# Side-chain substitutions in a nanobody against RlpA

The target is RlpA, a probable endolytic peptidoglycan transglycosylase, and the binder is a 112-residue nanobody.

Target sequence: MRRIFLISALIFLASCAPGGHQWVEYGIASWYGPGFHGRRTASGEVFDMYKLTAAHNHLPFGTIVEVTNLENGKKVTVRINDRGPHKRGRIIDLSYRAAQKIGLIGPGLARVRVRVLKWGKRP

Starting nanobody: EVQLVESGGGLVQAGGSLRLSCVASGIDVEDNYIAWYRQPPGNERDWVATIYEEMTYYADSVKGRFTVSRDNAKNTLYLQMNSLEPEDTATYYCWDRDSDIWGQGTLVTVSS

The site centers on a target loop, I105-G106-P107-G108-L109, and nearby W31 on a strand. Glycines have no side chains, which leaves the loop's backbone accessible. The nanobody meets the loop with Y33, Y37, W47, T50, Y57 and W95, and touches target W31 with Y33, Y52 and R97.

Every structure and binding outcome here is computed, not measured. Each mutant is compared with the baseline, the best design so far, and its substitutions carry forward only where stated.

## T50L

Q: Is T50L an upgrade?

A: No, a large predicted downgrade. In CDR2, T50 rests against target G106 and hydrogen-bonds to its backbone. Leucine is bulkier and has no hydroxyl, which may explain the loss, though the mutant yields no reliable pose.

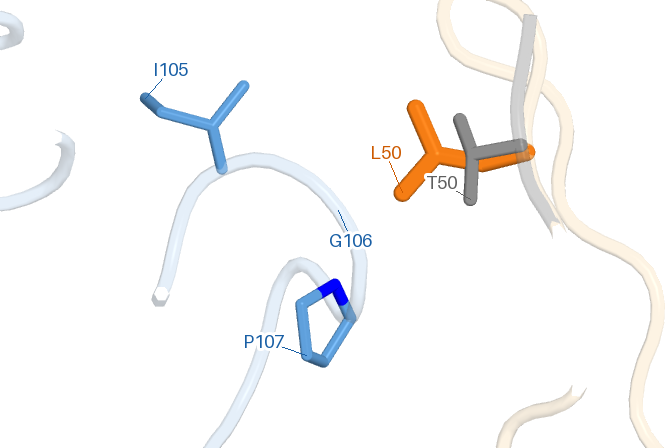
T50L laid onto the baseline pose, with the old side chain gray, the new one orange, and target I105, G106 and P107 blue. Here and below, any dashes link polar atoms that lie close in one sampled model; the text goes by what most predictions agree on, which may be fewer bonds.

## Y52R, Y57R and D100N

Q: Are Y52R, Y57R and D100N worth making?

A: Probably not; binding is predicted to fall. The tyrosines cover target W31, I105 and G106, while D100 grazes target K87 and R90. Arginines may suit the uncharged patch poorly, but the mutant's placement is uncertain.

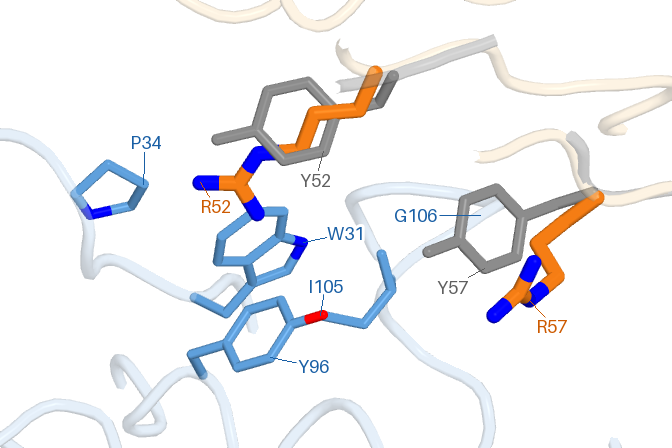
Y57R and Y52R laid onto the baseline pose near target W31, I105 and G106.

## T50S, Y57V and W95G

Q: Does the T50S, Y57V and W95G mutant retain, exceed or fall short of baseline binding?

A: It is predicted to fall far short. All three side chains shrink, plausibly removing packing against target I105, G106, G108 and L109. No dependable pose emerges, and the individual effects cannot be separated.

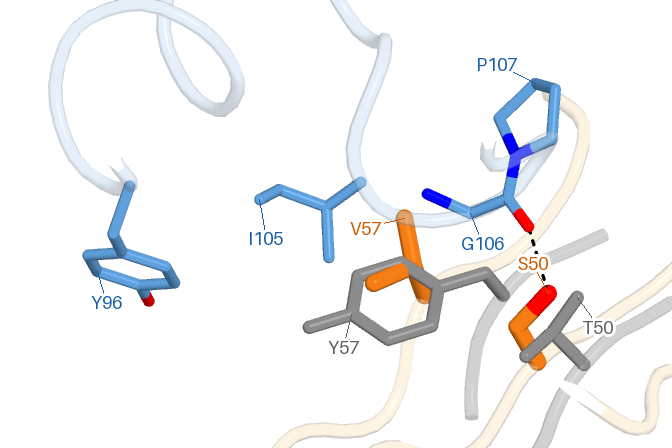
Y57V and T50S near target I105, G106 and P107.

## Y57G

Q: Does Y57G gain or lose affinity?

A: It loses a great deal of predicted affinity. The CDR2 tyrosine lies against target I105 and G106, and glycine offers nothing to replace it. The mutant cannot be placed confidently, suggesting that this packing helps seat the nanobody.

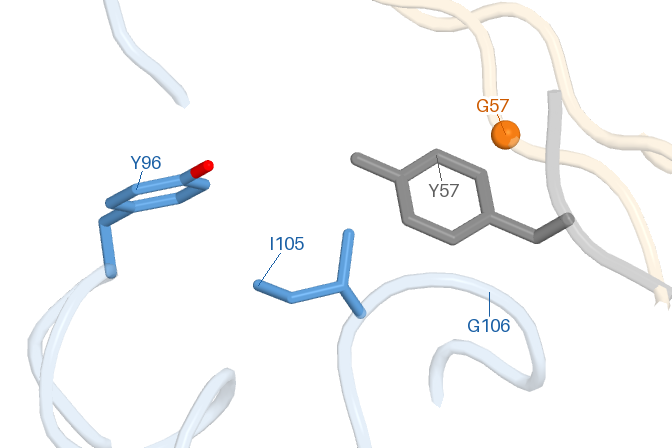
Y57G beside target Y96, I105 and G106.

## Y52A, Y57N and R97Y

Q: Is binding worse or better with Y52A, Y57N and R97Y?

A: Far worse, by prediction. Two rings that cover target W31, I105 and G106 disappear, along with the arginine that hydrogen-bonds to W31's backbone. Any of these losses could matter, and the new contacts are unresolved.

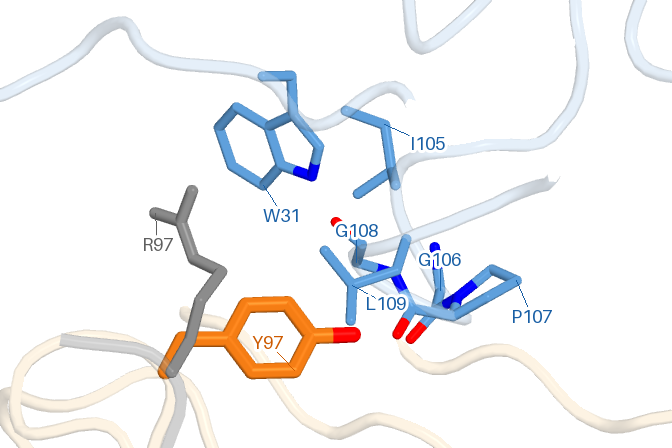
R97Y laid onto the baseline pose near target W31 and G108.

## Y33H

Q: Is Y33H an upgrade?

A: Yes, a large predicted upgrade, and it becomes the baseline. In CDR1, Y33 packs against target W31, I105 and G108 and hydrogen-bonds to the backbone of I105, G106 and G108. Histidine keeps only the bonds to I105 and G106, while binder R97 gains contact with target G108. The smaller polar ring may simply fit better, despite touching less.

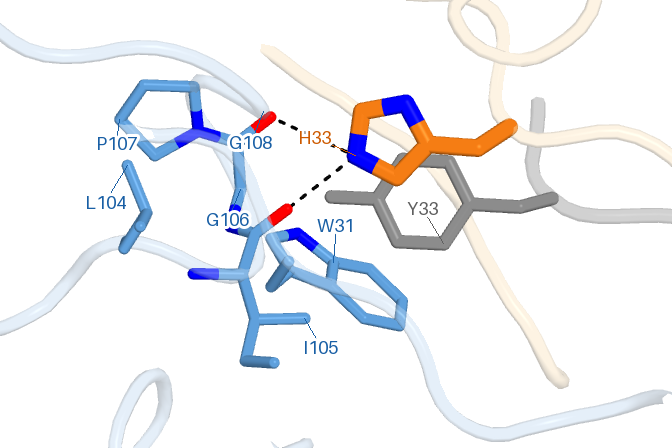
Y33H among target W31, I105, G106 and G108.

## Y57F

Q: Is Y57F worth making?

A: Probably not; binding is predicted to fall sharply. Without its hydroxyl, the ring touches target Y96 and I105 instead of I105 and G106, and the pose shifts. Binder H33 loses its bond to target G106, binder D100 loses a salt bridge to target K87, and binder R97 approaches the like-charged target R90. New packing elsewhere apparently cannot compensate.

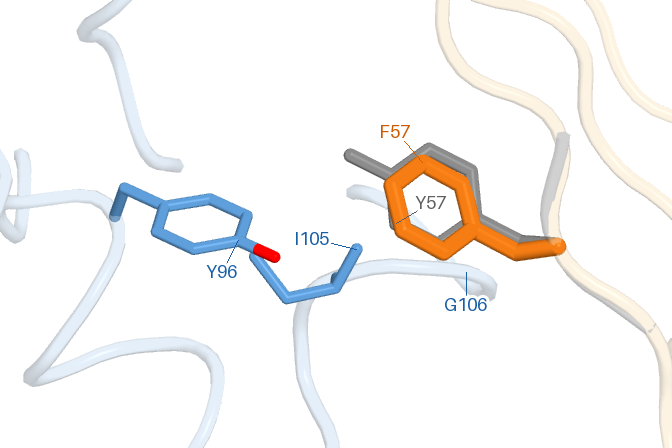
Y57F near target Y96, I105 and G106, with the old binder laid onto the new pose.

## H33K, A35Y and R97N

Q: Do H33K, A35Y and R97N together retain, exceed or fall short of baseline binding?

A: They fall far short in the prediction. K33 trades histidine's loop bonds for target W31, and N97 leaves W31 to hydrogen-bond with target R90. Y35 covers target G106 through G108, where alanine only brushed G106. The lost loop bonds, plus binder D100's broken salt bridge to target K87, may outweigh that packing.

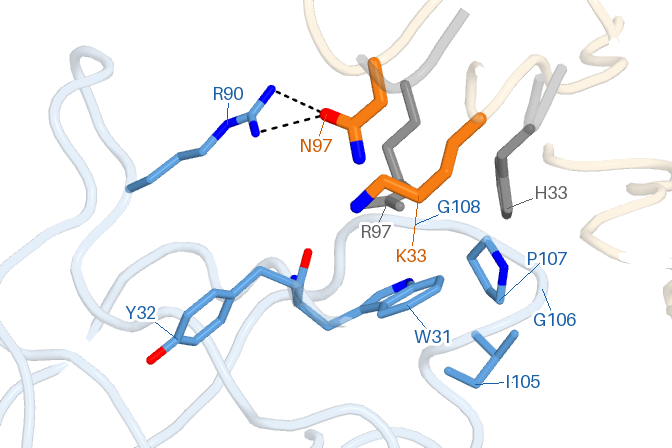
R97N and H33K with target W31, R90, I105 and G106.

## H33F

Q: Does H33F gain or lose affinity?

A: It loses heavily in predicted affinity. Phenylalanine touches target W31, P107 and G108 but cannot make histidine's hydrogen bonds. Binder R97's packing on target W31 and binder D100's bridge to target K87 also go. Since tyrosine trails histidine too, ring size probably matters alongside polarity.

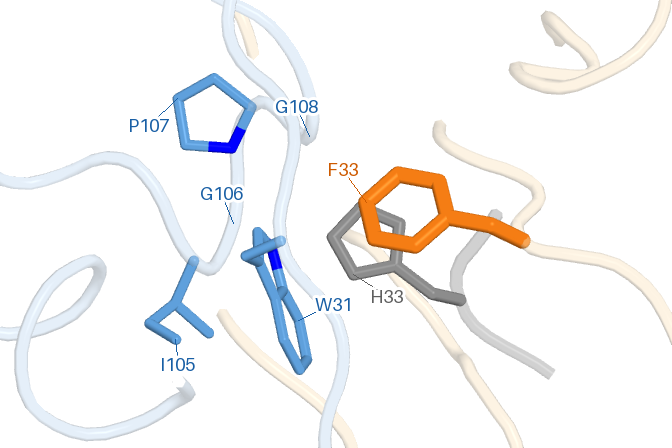
H33F beside target W31, P107 and G108.

## E53S, Y57G and S99W

Q: Is binding worse or better with E53S, Y57G and S99W?

A: Predicted binding is far worse, with no trustworthy pose. E53 and S99 only skim target P34 and K87, respectively. Removing Y57 from the loop is the likeliest cause, given its earlier effect alone.

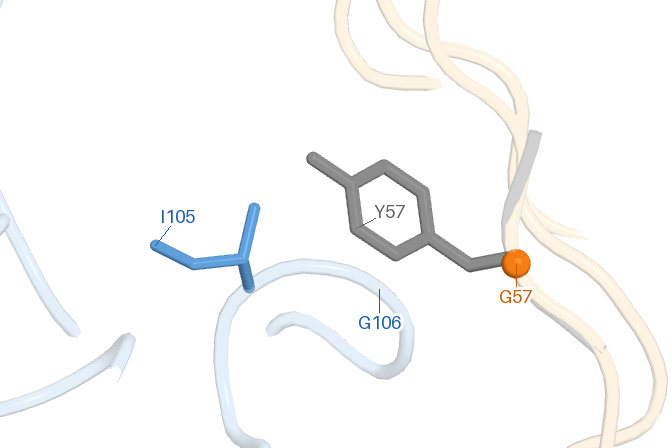
Y57G laid onto the baseline pose beside target I105 and G106.

## Y52W

Q: Is Y52W an upgrade?

A: Yes, a predicted upgrade, and it joins Y33H in the baseline. Tyrosine at this CDR2 position reaches only target W31, whereas tryptophan also reaches P34, I105 and the helix residue Y96. Its broader ring seems to suit this largely nonpolar patch, even though binder R97 loses contact with target G108.

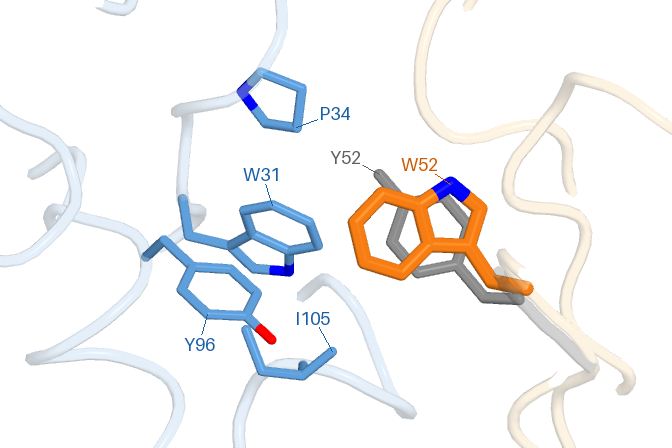
Y52W among target W31, P34, Y96 and I105.

## T50I

Q: Is T50I worth a try?

A: Probably not; a steep fall in binding is predicted. The nanobody adopts a different pose, with I50 against target P34 instead of G106. Isoleucine branches like threonine but, like leucine, is larger and lacks the hydroxyl. This spot appears to need a small hydrogen-bonding side chain.

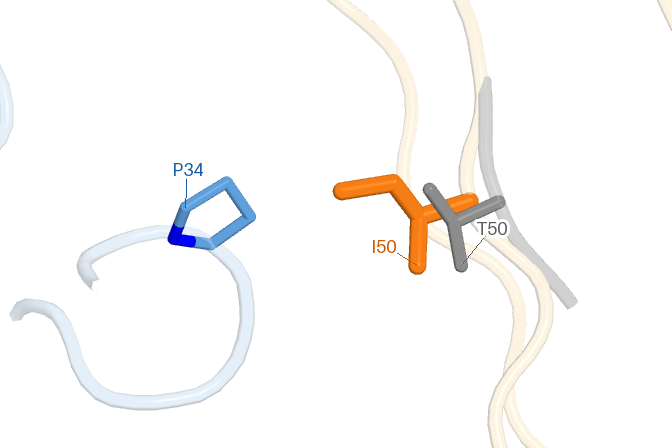
T50I near target P34, with the old binder laid onto the new pose.

## Y57I

Q: Does Y57I retain, exceed or fall short of baseline binding?

A: It is computed to fall far short. Being hydrophobic is apparently not enough to replace tyrosine against target I105 and G106. Without a reliable pose, the contacts cannot say why.

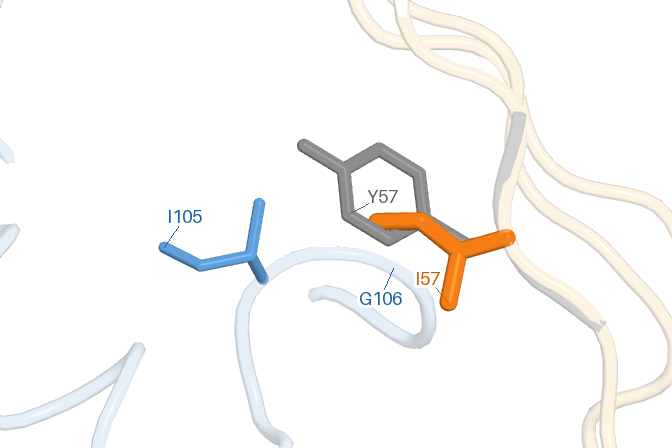
Y57I laid onto the baseline pose beside target I105 and G106.

## Y57G alongside H33 and W52

Q: Does Y57G gain or lose affinity on this baseline?

A: It again loses much of its predicted affinity. G57 makes no lasting contact, binder W52 loses its packing against target Y96 and I105, and binder W47 loses its bond to target G106. Position 57 therefore seems to support its neighbors too.

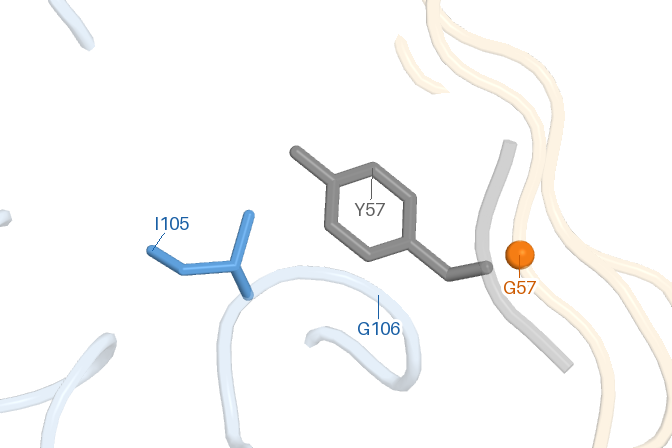
Y57G with target I105 and G106.

## D31E, E53R and R97K

Q: Is binding worse or better with D31E, E53R and R97K?

A: Better, by prediction, and all three enter the baseline. In CDR3, K97 keeps arginine's packing and backbone hydrogen bond at target W31. Position 31 stays out of steady contact, and R53 adds only a glancing touch on target P34. These contacts do not explain the gain, and no single substitution can take credit.

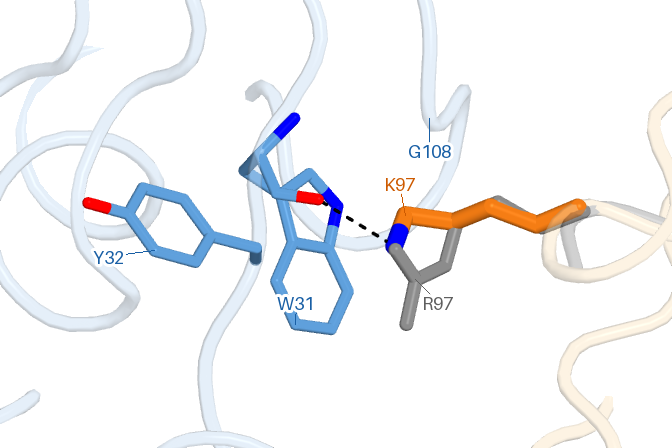
R97K near target W31, Y32 and G108.

## Y57L

Q: Is Y57L an upgrade?

A: No, more of a predicted sidegrade, so Y57 stays. Leucine preserves the packing against target I105 and G106, suggesting that a ring is not essential on this baseline. It branches farther from the backbone than isoleucine, which may help, although the two are tested on different baselines.

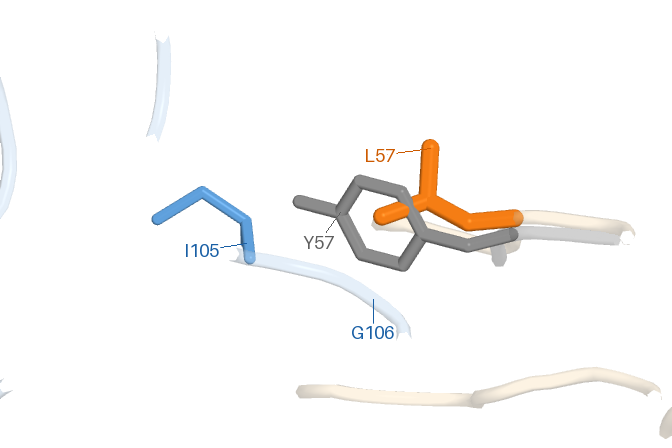
Y57L against target I105 and G106.

## Y57W, W95M and D100E

Q: Are Y57W, W95M and D100E worth making?

A: Probably not; binding is expected to fall. The pose shifts, with W57 still against target I105 and G106. M95 keeps target L109 but loses G108, while E100 bridges to target K87 as well as R90. Thinner coverage of the loop may outweigh the added contacts, but the effects are entangled.

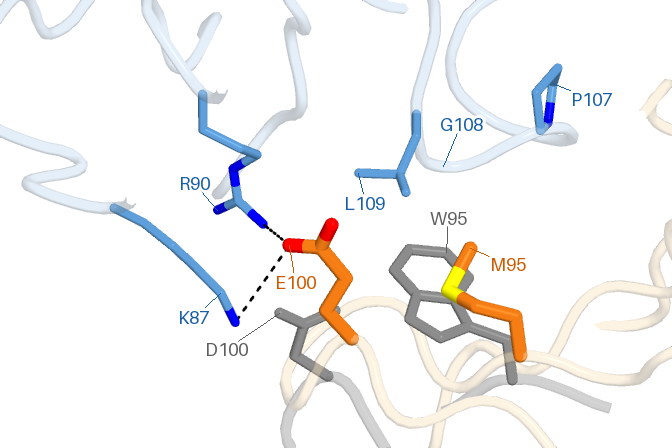
D100E and W95M near target K87, R90, G108 and L109.

## The result: D31E, Y33H, Y52W, E53R and R97K

The best design carries these five substitutions. It is predicted to bind far better than the start, with a confidently modelled interface.

Final nanobody: EVQLVESGGGLVQAGGSLRLSCVASGIDVEENHIAWYRQPPGNERDWVATIWREMTYYADSVKGRFTVSRDNAKNTLYLQMNSLEPEDTATYYCWDKDSDIWGQGTLVTVSS

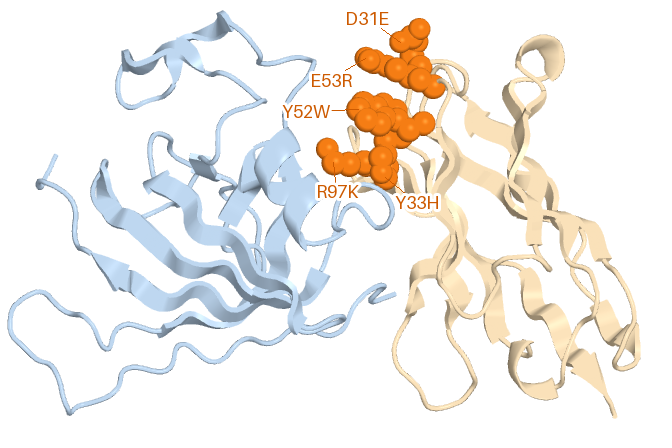
The final complex, with the target pale blue, the binder pale orange and the substituted side chains as orange spheres.

## What RlpA wants from a binder

The predictions favor hydrogen bonds to the target loop's backbone, supplied by binder H33, Y37, W47 and T50. Compact polar side chains do best at 33 and 50.

Around those bonds, they favor well-shaped packing: a broad tryptophan at 52 across target W31, P34, Y96 and I105, and tyrosine or leucine at 57 against target I105 and G106. Binder W95 covers target G108 and L109, and lysine or arginine at 97 holds target W31. Binder E44 and D100 form salt bridges with target R111 and R90, respectively. None of these last four binder positions is tested alone.

The predictions argue against larger aromatics at 33, bulky aliphatics at 50, and glycine, isoleucine or phenylalanine at 57. Extra packing appears to be a poor trade when it costs the hydrogen bonds to target I105 and G106.